Student: The target is a RelE/ParE family toxin from a type II toxin-antitoxin system in a Chloroflexota bacterium, possibly a single domain of it.
Target sequence: MPEVVYYETARGHEPVAVYVERLGRSGDKRDVAAILDLIVELEDRGSALRMPDARIIDRNARIFELRPRSHRIAYAEHGGCYVLLHAWRKQSQHLDRRALATAQRRLADWRDRHGEER
Starting nanobody: QVQLQESGGGLVQAGGSLTLSCAVSGLTDSLMIMGWFRQAPGKEREFVAAILWYTGRTYYTDSVKGRFTISRDNAKNTVFLQMNSLKPEDTAVYYCAAGLSFRGRRFVRPELYNYWGQGTQVTVSS

The predicted pose of the binder on its target:
Amino acid sequence: MPEVVYYETARGHEPVAVYVERLGRSGDKRDVAAILDLIVELEDRGSALRMPDARIIDRNARIFELRPRSHRIAYAEHGGCYVLLHAWRKQSQHLDRRALATAQRRLADWRDRHGEER
Amino acid sequence: QVQLQESGGGLVQAGGSLTLSCAVSGLTDSLMIMGWFRQAPGKEREFVAAILWYTGRTYYTDSVKGRFTISRDNAKNTVFLQMNSLKPEDTAVYYCAAGLSFRGRRFVRPELYNYWGQGTQVTVSS
């Protein structure tokens, strides 16, 4: 079963990990718990994870989002892992196009630097 | 950097109880998870319990569920392992560990923890 990894920039920065750590330090305990529970469920259930917990947000790139409470975490499969690409707080009912663009850019960067599988 | 010091180990009769403590010092604002591991002679170090640093959510290996409780004293930066109904097979060196990130199910893997204590011996006589 695929394991979860955090997207990492070429310099070693992990924006999703930092997002979760910041929530923990700010005392948002219910939000952190919901995020971590869905990360575990993603590892346990993989493609069986569906609404309300996950949905596809880019069919061409096969990017999905986890939906813990008011947070969203974009992810995609690469190299036998689920790569957590971008985390953000939901702002509206509509798909956040800036968040999707960030996830698309990060996925491309990840695949360029981890080119074992496409 | 983070330093960990275990205490509370000792000899106890089967069915007895012990509380282990792990004093945590240094730059603790980056911690995400604390764990207890144990290692019996001739065996690999194995996961016992974990607690998320900021949320208090806990996890246990199956063989200790209902008998062991991991907890944290928010005021003192101390993590505890309350061990009840001890069995001879609980005999091991117990290690406290600290991790800088939560990596899903991998919290049971000792190599994903960044800092370790020196260990404290627990011996359960039959």
């Amino acid at each position: 079963m695929p394991e979860v990894v955090y997207y990492e920039t070429a310099r070693g920065h992990e924006p999703v990990a930092v997002y979760v750590e910041r929530l923990g330090r700010s005392g948002d305990k219910r939000d952190v718990a919901a995020i971590l529970d869905l990360i575990v469920e993603l590892e346990d259930r993989g493609s069986a994870l569906r609404m309300p917990d996950a949905r596809i947000i880019d069919r061409n790139a096969r990017i999905f989002e986890l939906r813990p409470r008011s947070h969203r975490i974009a992810y995609a499969e690469h190299g036998g892992c689920y790569v957590l690409l971008h985390a953000w707080r939901k702002q509206s009912q509509h798909l956040d196009r800036r968040a999707l663009a960030t996830a698309q850019r990060r996925l491309a960067d990840w695949r360029d630097r981890h080119g074992e599988e496409r | 950097q983070v330093q960990l010091q275990e205490s509370g180990g000792g000899l106890v009769q089967a069915g007895g109880s012990l509380t282990l403590s792990c004093a945590v010092s240094g730059l603790t604002d980056s911690l995400m998870i604390m764990g207890w591991f144990r290692q019996a002679p001739g065996k690999e170090r194995e996961f016992v319990a974990a607690i998320l640093w900021y949320t208090g959510r806990t996890y246990y290996t199956d063989s200790v569920k209902g008998r062991f409780t991991i907890s944290r004293d928010n005021a003192k930066n101390t993590v505890f392992l309350q061990m009840n109904s001890l069995k001879p097979e609980d005999t091991a060196v117990y290690y406290c560990a600290a991790g800088l990130s939560f990596r899903g199910r991998r919290f049971v893997r000792p190599e994903l923890y960044n800092y370790w204590g020196q260990g404290t011996q627990v011996t359960v006589s039959s």

Tutor: Everything we say about structure and binding here is a model's prediction; no experiment has checked any of it.

Student: Counting straight along the chain, Tyr54 sits in CDR2 and Phe102 in CDR3. Assess whether the Y54F, F102K variant is likely to gain or lose affinity for the target.

Tutor: In the parent sequence, Tyr54 rests on the target's Gly24. Phe102 packs against the target's Leu36 and Val40, while its backbone hydrogen-bonds to the target's Tyr6. The double mutant is predicted to lose affinity, by a wide margin. The model no longer settles on a trustworthy placement, so there are no new contacts to read. A likely reason is that lysine brings a charge to an oily spot, though the pair was tried together and Y54F can't be cleared. The parent sequence stays.

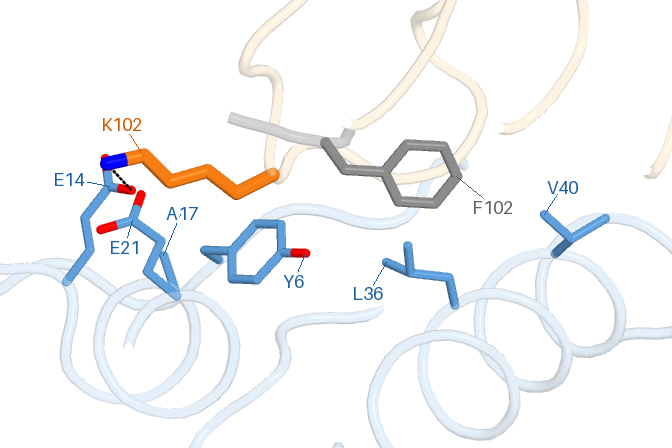
The F102K edit, with the old side chain in gray, the new one in orange and target residues including Tyr6, Leu36 and Val40 in blue. These views use one predicted model apiece and draw its polar contacts as dashes; only those that persist from model to model count as bonds in the text.

Student: Next, S101L and V108S, both in CDR3. Do they do anything to binding at all?

Tutor: Ser101 only grazes the target's Glu21, and Val108 has no lasting contact with the target. Yes, the prediction is that the pair strengthens binding, so both edits carry forward. Leu101 now packs on the target's Tyr6 and Ala17, while Ser108 still touches nothing steadily. Elsewhere, the binder's Met32 gains the target's Val32, Arg57 gains Val40, and Tyr54 moves from Gly24 to Ala33. Two salt bridges go: Arg105 with Glu43 and Arg109 with Glu3. The gain probably comes from a greasy side chain covering a surface that serine left bare, but no mutant separates the two edits.

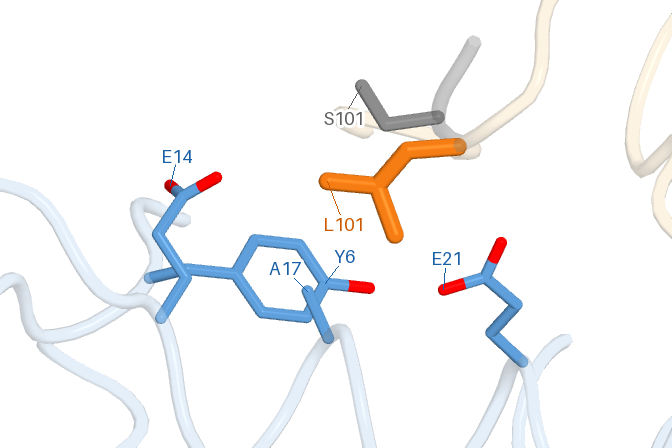
The S101L edit beside the target's Tyr6, Glu14, Ala17 and Glu21.

Student: Back to Phe102, this time with its neighbor Gly104: F102N and G104A. How would binding to the target shift if the binder took on both?

Tutor: Phe102 now reaches the target's Leu36, Ile39 and Val40 and keeps its backbone hydrogen bond to Tyr6. Gly104 just brushes Glu43. Binding would be expected to weaken greatly, and the parent sequence is kept. Again the model finds no placement it trusts. Asparagine is small and polar, a poor stand-in for an aromatic ring among oily residues, but the added methyl at 104 could also contribute.

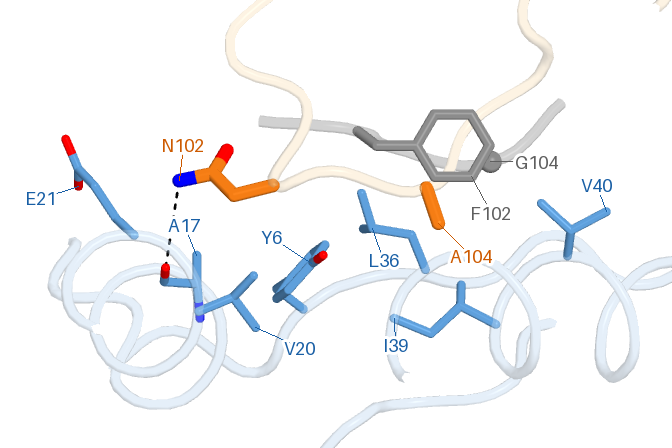
The F102N and G104A edits near the target's Tyr6, Leu36, Ile39 and Val40.

Student: Now one edit in CDR2 and one in CDR3: Y54L with R103M. Say whether the pair raises binding.

Tutor: Tyr54 packs on the target's Lys29, Val32 and Ala33, and Arg103 forms a salt bridge with the target's Glu14. The prediction is that the pair doesn't raise binding; it lowers it, and neither edit is kept. Leu54 holds on to Val32 alone, and Met103 has only faint contact with Val4 and Glu43. The binder's Arg109 picks up a salt bridge with Glu3, but Met32 loses Val20 and Arg105 loses a hydrogen bond to the backbone of Met1. Methionine has no charge to offer Glu14, and leucine is smaller than tyrosine. Either loss may matter, and the data don't say which.

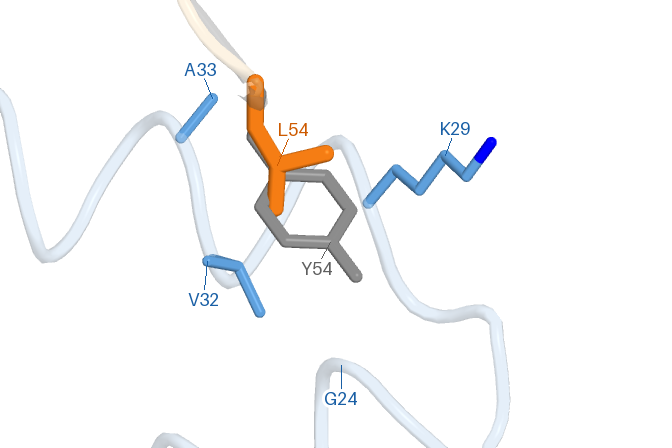
The Y54L edit near the target's Gly24, Lys29, Val32 and Ala33.

Student: L52W is a single edit in CDR2. How does that variant stack up against the running best on binding?

Tutor: Leu52 sits lightly against the target's Leu36 and Val40. The mutant is predicted to fall far behind the parent sequence, which stands. The model can't place the complex with confidence, so the contacts offer no explanation. Since tryptophan is oily too, its bulk is the likelier problem: the site may simply lack room.

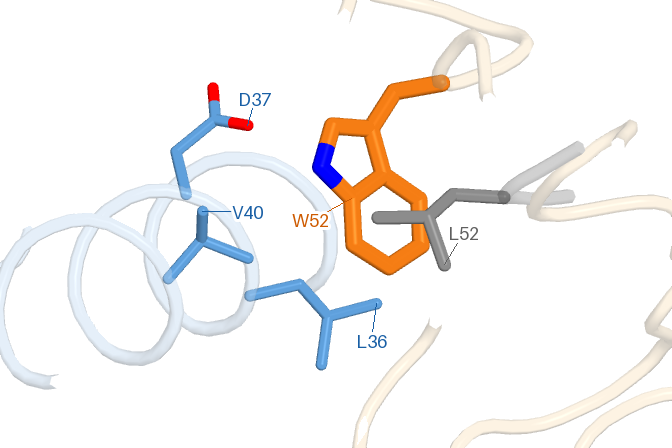
The L52W edit near the target's Leu36, Asp37 and Val40.

Student: Another single edit, L100T in CDR3. Assess whether it is likely to gain or lose affinity for the target.

Tutor: Leu100 makes no steady contact with the target. The mutant is predicted to gain affinity, and L100T joins the parent sequence. Thr100 now hydrogen-bonds to the target's Glu21, and the binder's Arg103 adds packing on Tyr6, though Tyr54 gives up Ala33. The inference is straightforward: threonine has a polar group to offer an acidic neighbor, and leucine has none.

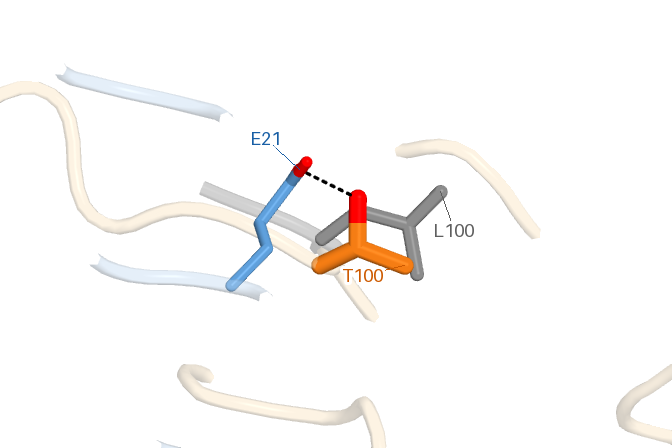
The L100T edit beside the target's Glu21.

Student: What about histidine at two leucines, L52H and L101H? Does the pair do anything to binding at all?

Tutor: Leu52 lies lightly on the target's Leu36, while Leu101 packs on Tyr6, Ala17 and Glu21. Yes, the pair is predicted to weaken binding severely, and the parent sequence stays as it is. His52 still packs on Leu36. His101 keeps Ala17 and gains a hydrogen bond to Glu14, but it gives up Tyr6 and Glu21, and the neighboring Thr100 loses its hydrogen bond to Glu21. Histidine is more polar than leucine, which probably suits these oily contacts less well. How much each edit costs is unknown.

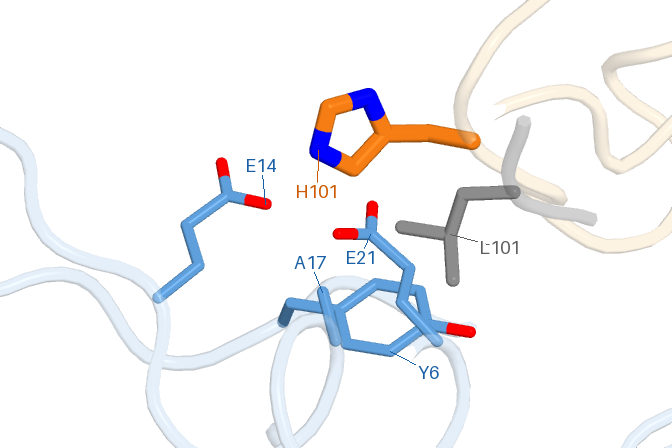
The L101H edit near the target's Tyr6, Glu14, Ala17 and Glu21.

Student: Then T100A and F102W, both in CDR3. How would binding to the target shift with those two?

Tutor: Thr100 hydrogen-bonds to the target's Glu21. Phe102 packs on Leu36, Ile39 and Val40, with its backbone bonded to Tyr6. Binding would likely weaken, so neither edit is carried on. Trp102 keeps every one of phenylalanine's contacts, but Ala100 has no steady contact, and Leu101 loses its packing on Tyr6. Tyr54 regains Ala33. Alanine can't make threonine's side-chain hydrogen bond, which fits the drop, though the larger ring at 102 may also carry a cost.

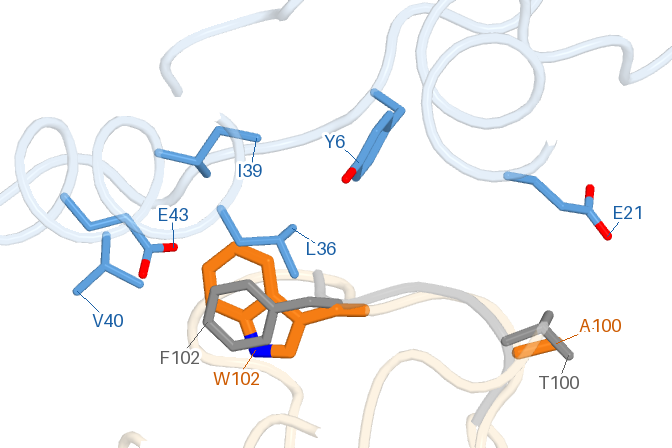
The T100A and F102W edits near the target's Tyr6, Glu21, Leu36, Ile39 and Val40.

Student: D29N in CDR1 and T55F in CDR2. Say whether this pair raises binding.

Tutor: Asp29 skims the target's Gly24 and Arg25, and Thr55 packs on Ala33. The prediction is that it doesn't; binding stays about flat, and the parent sequence is unchanged. Asn29 skims Gly24 and Gly27 instead, while Phe55 trades Ala33 for Leu36 and Asp37. Perhaps the ring gains little because part of what it meets is a charged aspartate.

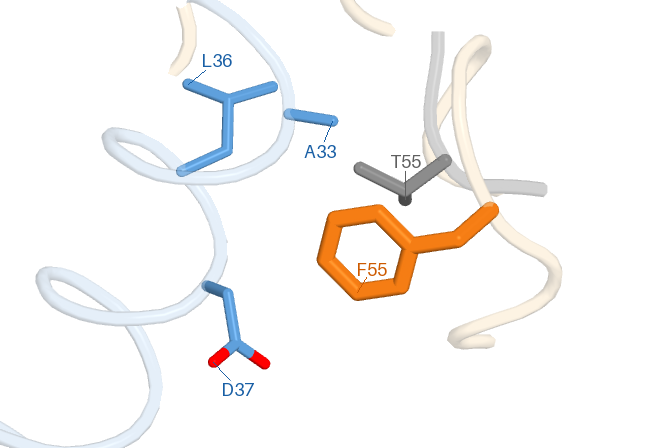
The T55F edit near the target's Ala33, Leu36 and Asp37.

Student: Position 55 again, with its neighbor: W53L and T55R. How does this variant stack up against the running best on binding?

Tutor: Trp53 has no lasting contact with the target, and Thr55 packs on the target's Ala33. The double mutant is predicted to come out ahead, and both edits enter the parent sequence. Arg55 packs on Asp37 and forms a salt bridge with it, and Tyr54 takes up the contact with Ala33. Leu53 remains out of touch with the target. Opposite charges meeting at Asp37 are the likeliest source of the gain, although W53L was never tried alone.

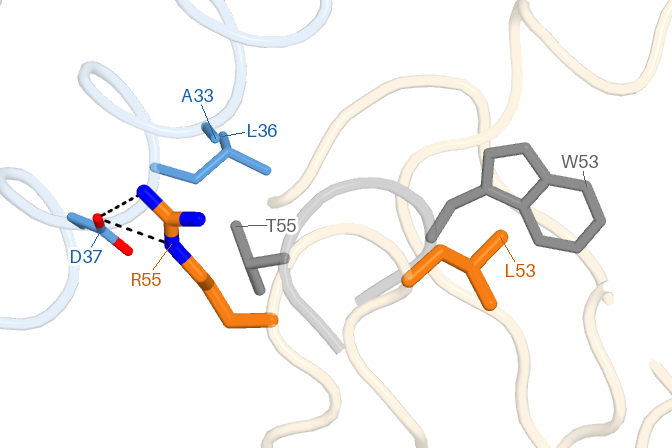
The W53L and T55R edits near the target's Ala33, Leu36 and Asp37.

Student: If an arginine can pair with Asp37, consider L52R on its own. Is it likely to gain or lose affinity for the target?

Tutor: Leu52 packs on the target's Leu36. The mutant is predicted to lose affinity, and heavily, so Leu52 stays. Arg52 does form a salt bridge with Asp37 and still packs on Leu36, but the binder's Arg57 loses its packing on Val40. Asp37 already has a partner in Arg55, so a second positive charge may add little while crowding a place that suits a compact, oily side chain.

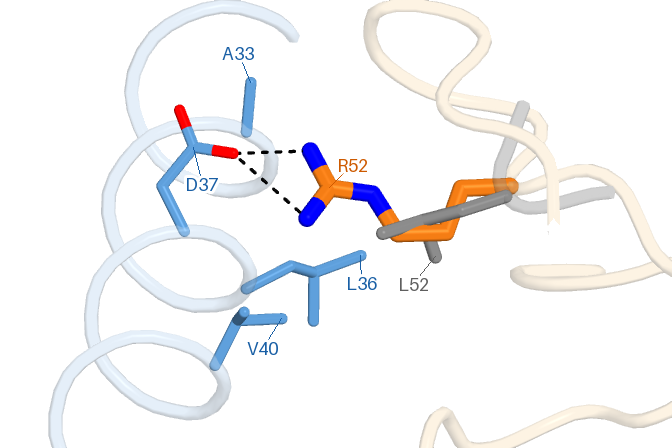
The L52R edit near the target's Ala33, Leu36, Asp37 and Val40.

Student: Two CDR3 edits, L101R and F102Y. Do they do anything to binding at all?

Tutor: Leu101 packs on the target's Tyr6, Ala17, Val20 and Glu21. Phe102 has its usual oily trio, Leu36, Ile39 and Val40, plus the backbone bond to Tyr6. Yes, the pair is predicted to weaken binding, and the parent sequence holds. Arg101 gains salt bridges with Glu14 and Glu21 but loses Tyr6 and Val20. Tyr102 keeps phenylalanine's contacts and adds a hydrogen bond to Glu43, while Met32 loses Leu36. The new polar contacts apparently don't repay the lost oily ones, whichever edit is more to blame.

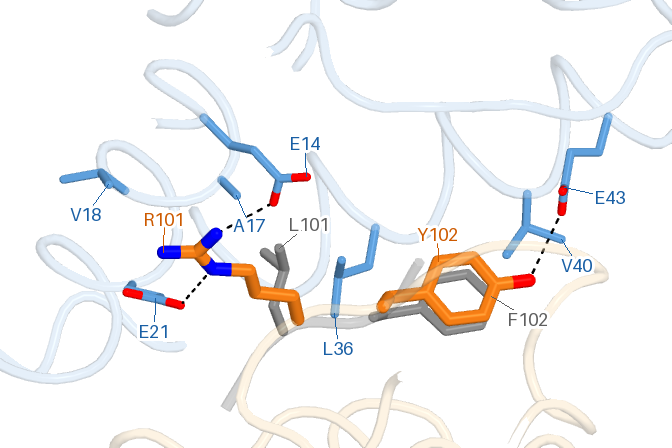
The L101R and F102Y edits near the target's Glu14, Ala17, Glu21, Leu36 and Glu43.

Student: F102Y again, now with M32I in CDR1. How would binding to the target shift?

Tutor: Met32 packs on the target's Val20, Val32 and Leu36; Phe102's contacts are as before. Binding would be expected to weaken sharply, and both edits are dropped. Ile32 keeps only Leu36. Tyr102 again hydrogen-bonds to Glu43 but loses Leu36. The binder's Leu52 and Arg103 lose their packing on Leu36 and Tyr6, though Arg106 gains some on Glu3. Isoleucine is as oily as methionine but shorter, so reach may be the issue at 32; the edits remain entangled.

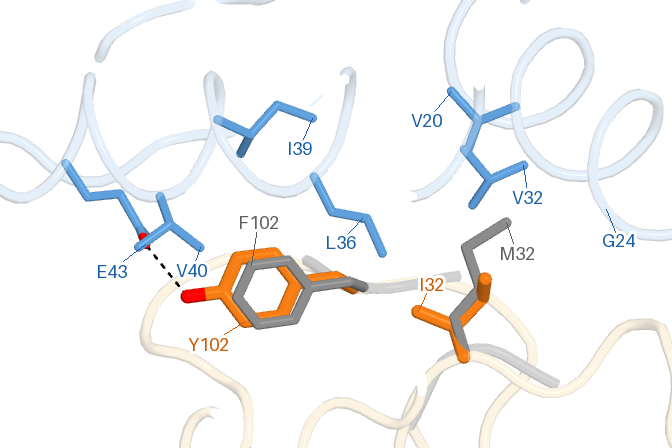
The M32I and F102Y edits near the target's Val20, Val32, Leu36, Val40 and Glu43.

Student: G104S and R106L, both in CDR3. Say whether they raise binding.

Tutor: Gly104 lightly touches the target's Ile39 and Glu43. Arg106 forms a salt bridge with Glu3 and packs on Val5. The prediction is that they don't; they lower binding by a large amount, and the parent sequence remains. Ser104 gains packing on Val4 and a hydrogen bond to Glu43, yet Leu106 has no steady contact. Leu52 loses Leu36, Phe102 loses Val40, and Arg105 loses its backbone hydrogen bond to Glu43. Leucine can't replace arginine's charge opposite Glu3, a plausible part of the loss, but serine at 104 may share in it.

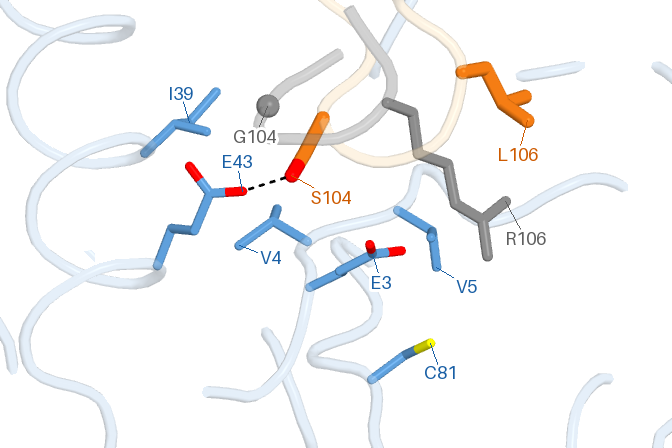
The G104S and R106L edits near the target's Glu3, Val4, Val5 and Glu43.

Student: And M32G by itself: how does it stack up against the running best on binding?

Tutor: Met32 packs on the target's Val20, Val32 and Leu36. The mutant is predicted to fall far behind, so Met32 is retained. Gly32 merely grazes Leu36. With no side chain, glycine can't fill the space methionine occupied, which probably explains the drop.

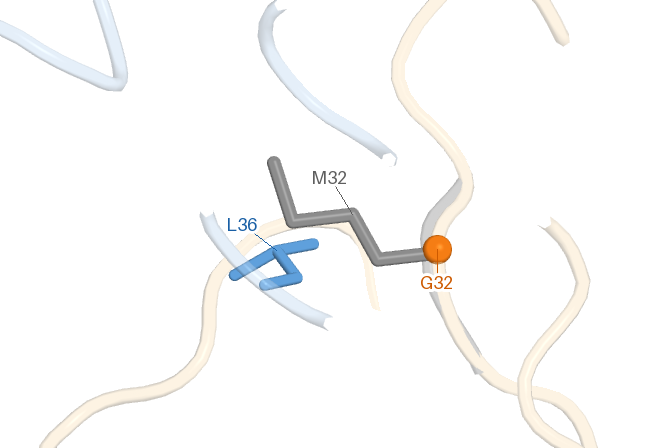
The M32G edit near the target's Leu36, with the old binder laid onto the new pose.

Student: Which sequence does that leave as the overall best?

Tutor: The one carrying S101L, V108S, L100T, W53L and T55R, predicted to bind far better than the starting nanobody.
Final design: QVQLQESGGGLVQAGGSLTLSCAVSGLTDSLMIMGWFRQAPGKEREFVAAILLYRGRTYYTDSVKGRFTISRDNAKNTVFLQMNSLKPEDTAVYYCAAGTLFRGRRFSRPELYNYWGQGTQVTVSS

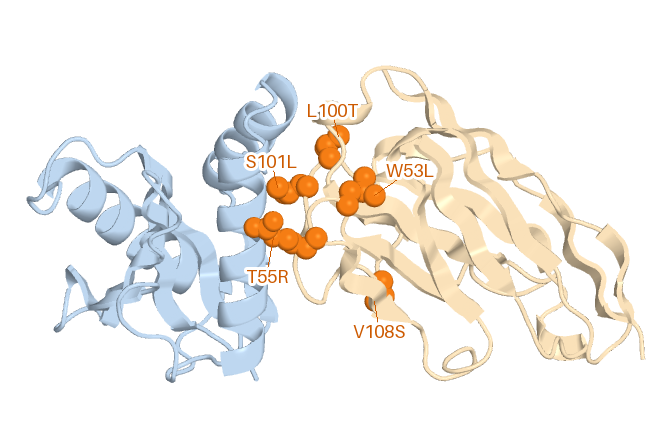
The whole final complex, with the target in pale blue, the binder in pale orange and the side chains that differ from the start as orange spheres.

Student: So what does this target want from a binder?

Tutor: The predictions favor oily side chains over its greasy helical surface and charged or polar ones around the rim. Met32 and Leu52 have the clearest support. Glycine at 32, and tryptophan or arginine at 52, each cost a great deal alone, so keep a long, flexible oily residue at 32 and a compact oily one at 52. Phe102 lies on Leu36, Ile39 and Val40, and every replacement tried there did worse, though always alongside another edit. Leucine at 101 is favored over serine, histidine and arginine, with the same caution.

Around the rim, threonine at 100 is well supported, because L100T helped by itself as it met Glu21. Arginine at 55 looks good opposite Asp37. Arg103 and Arg106 face Glu14 and Glu3, and the mutants that removed them fared worse, but never as single edits. Arg57 and Arg105 both pair with Asp44 in the final model, though neither was ever varied.

What to avoid, then, is bulk or charge at 52, a missing side chain at 32, and, more tentatively, polar replacements at 101 and 102 or any change to Gly104. A new salt bridge or hydrogen bond is no guarantee either: L52R gains one with Asp37 and is still predicted to bind much worse.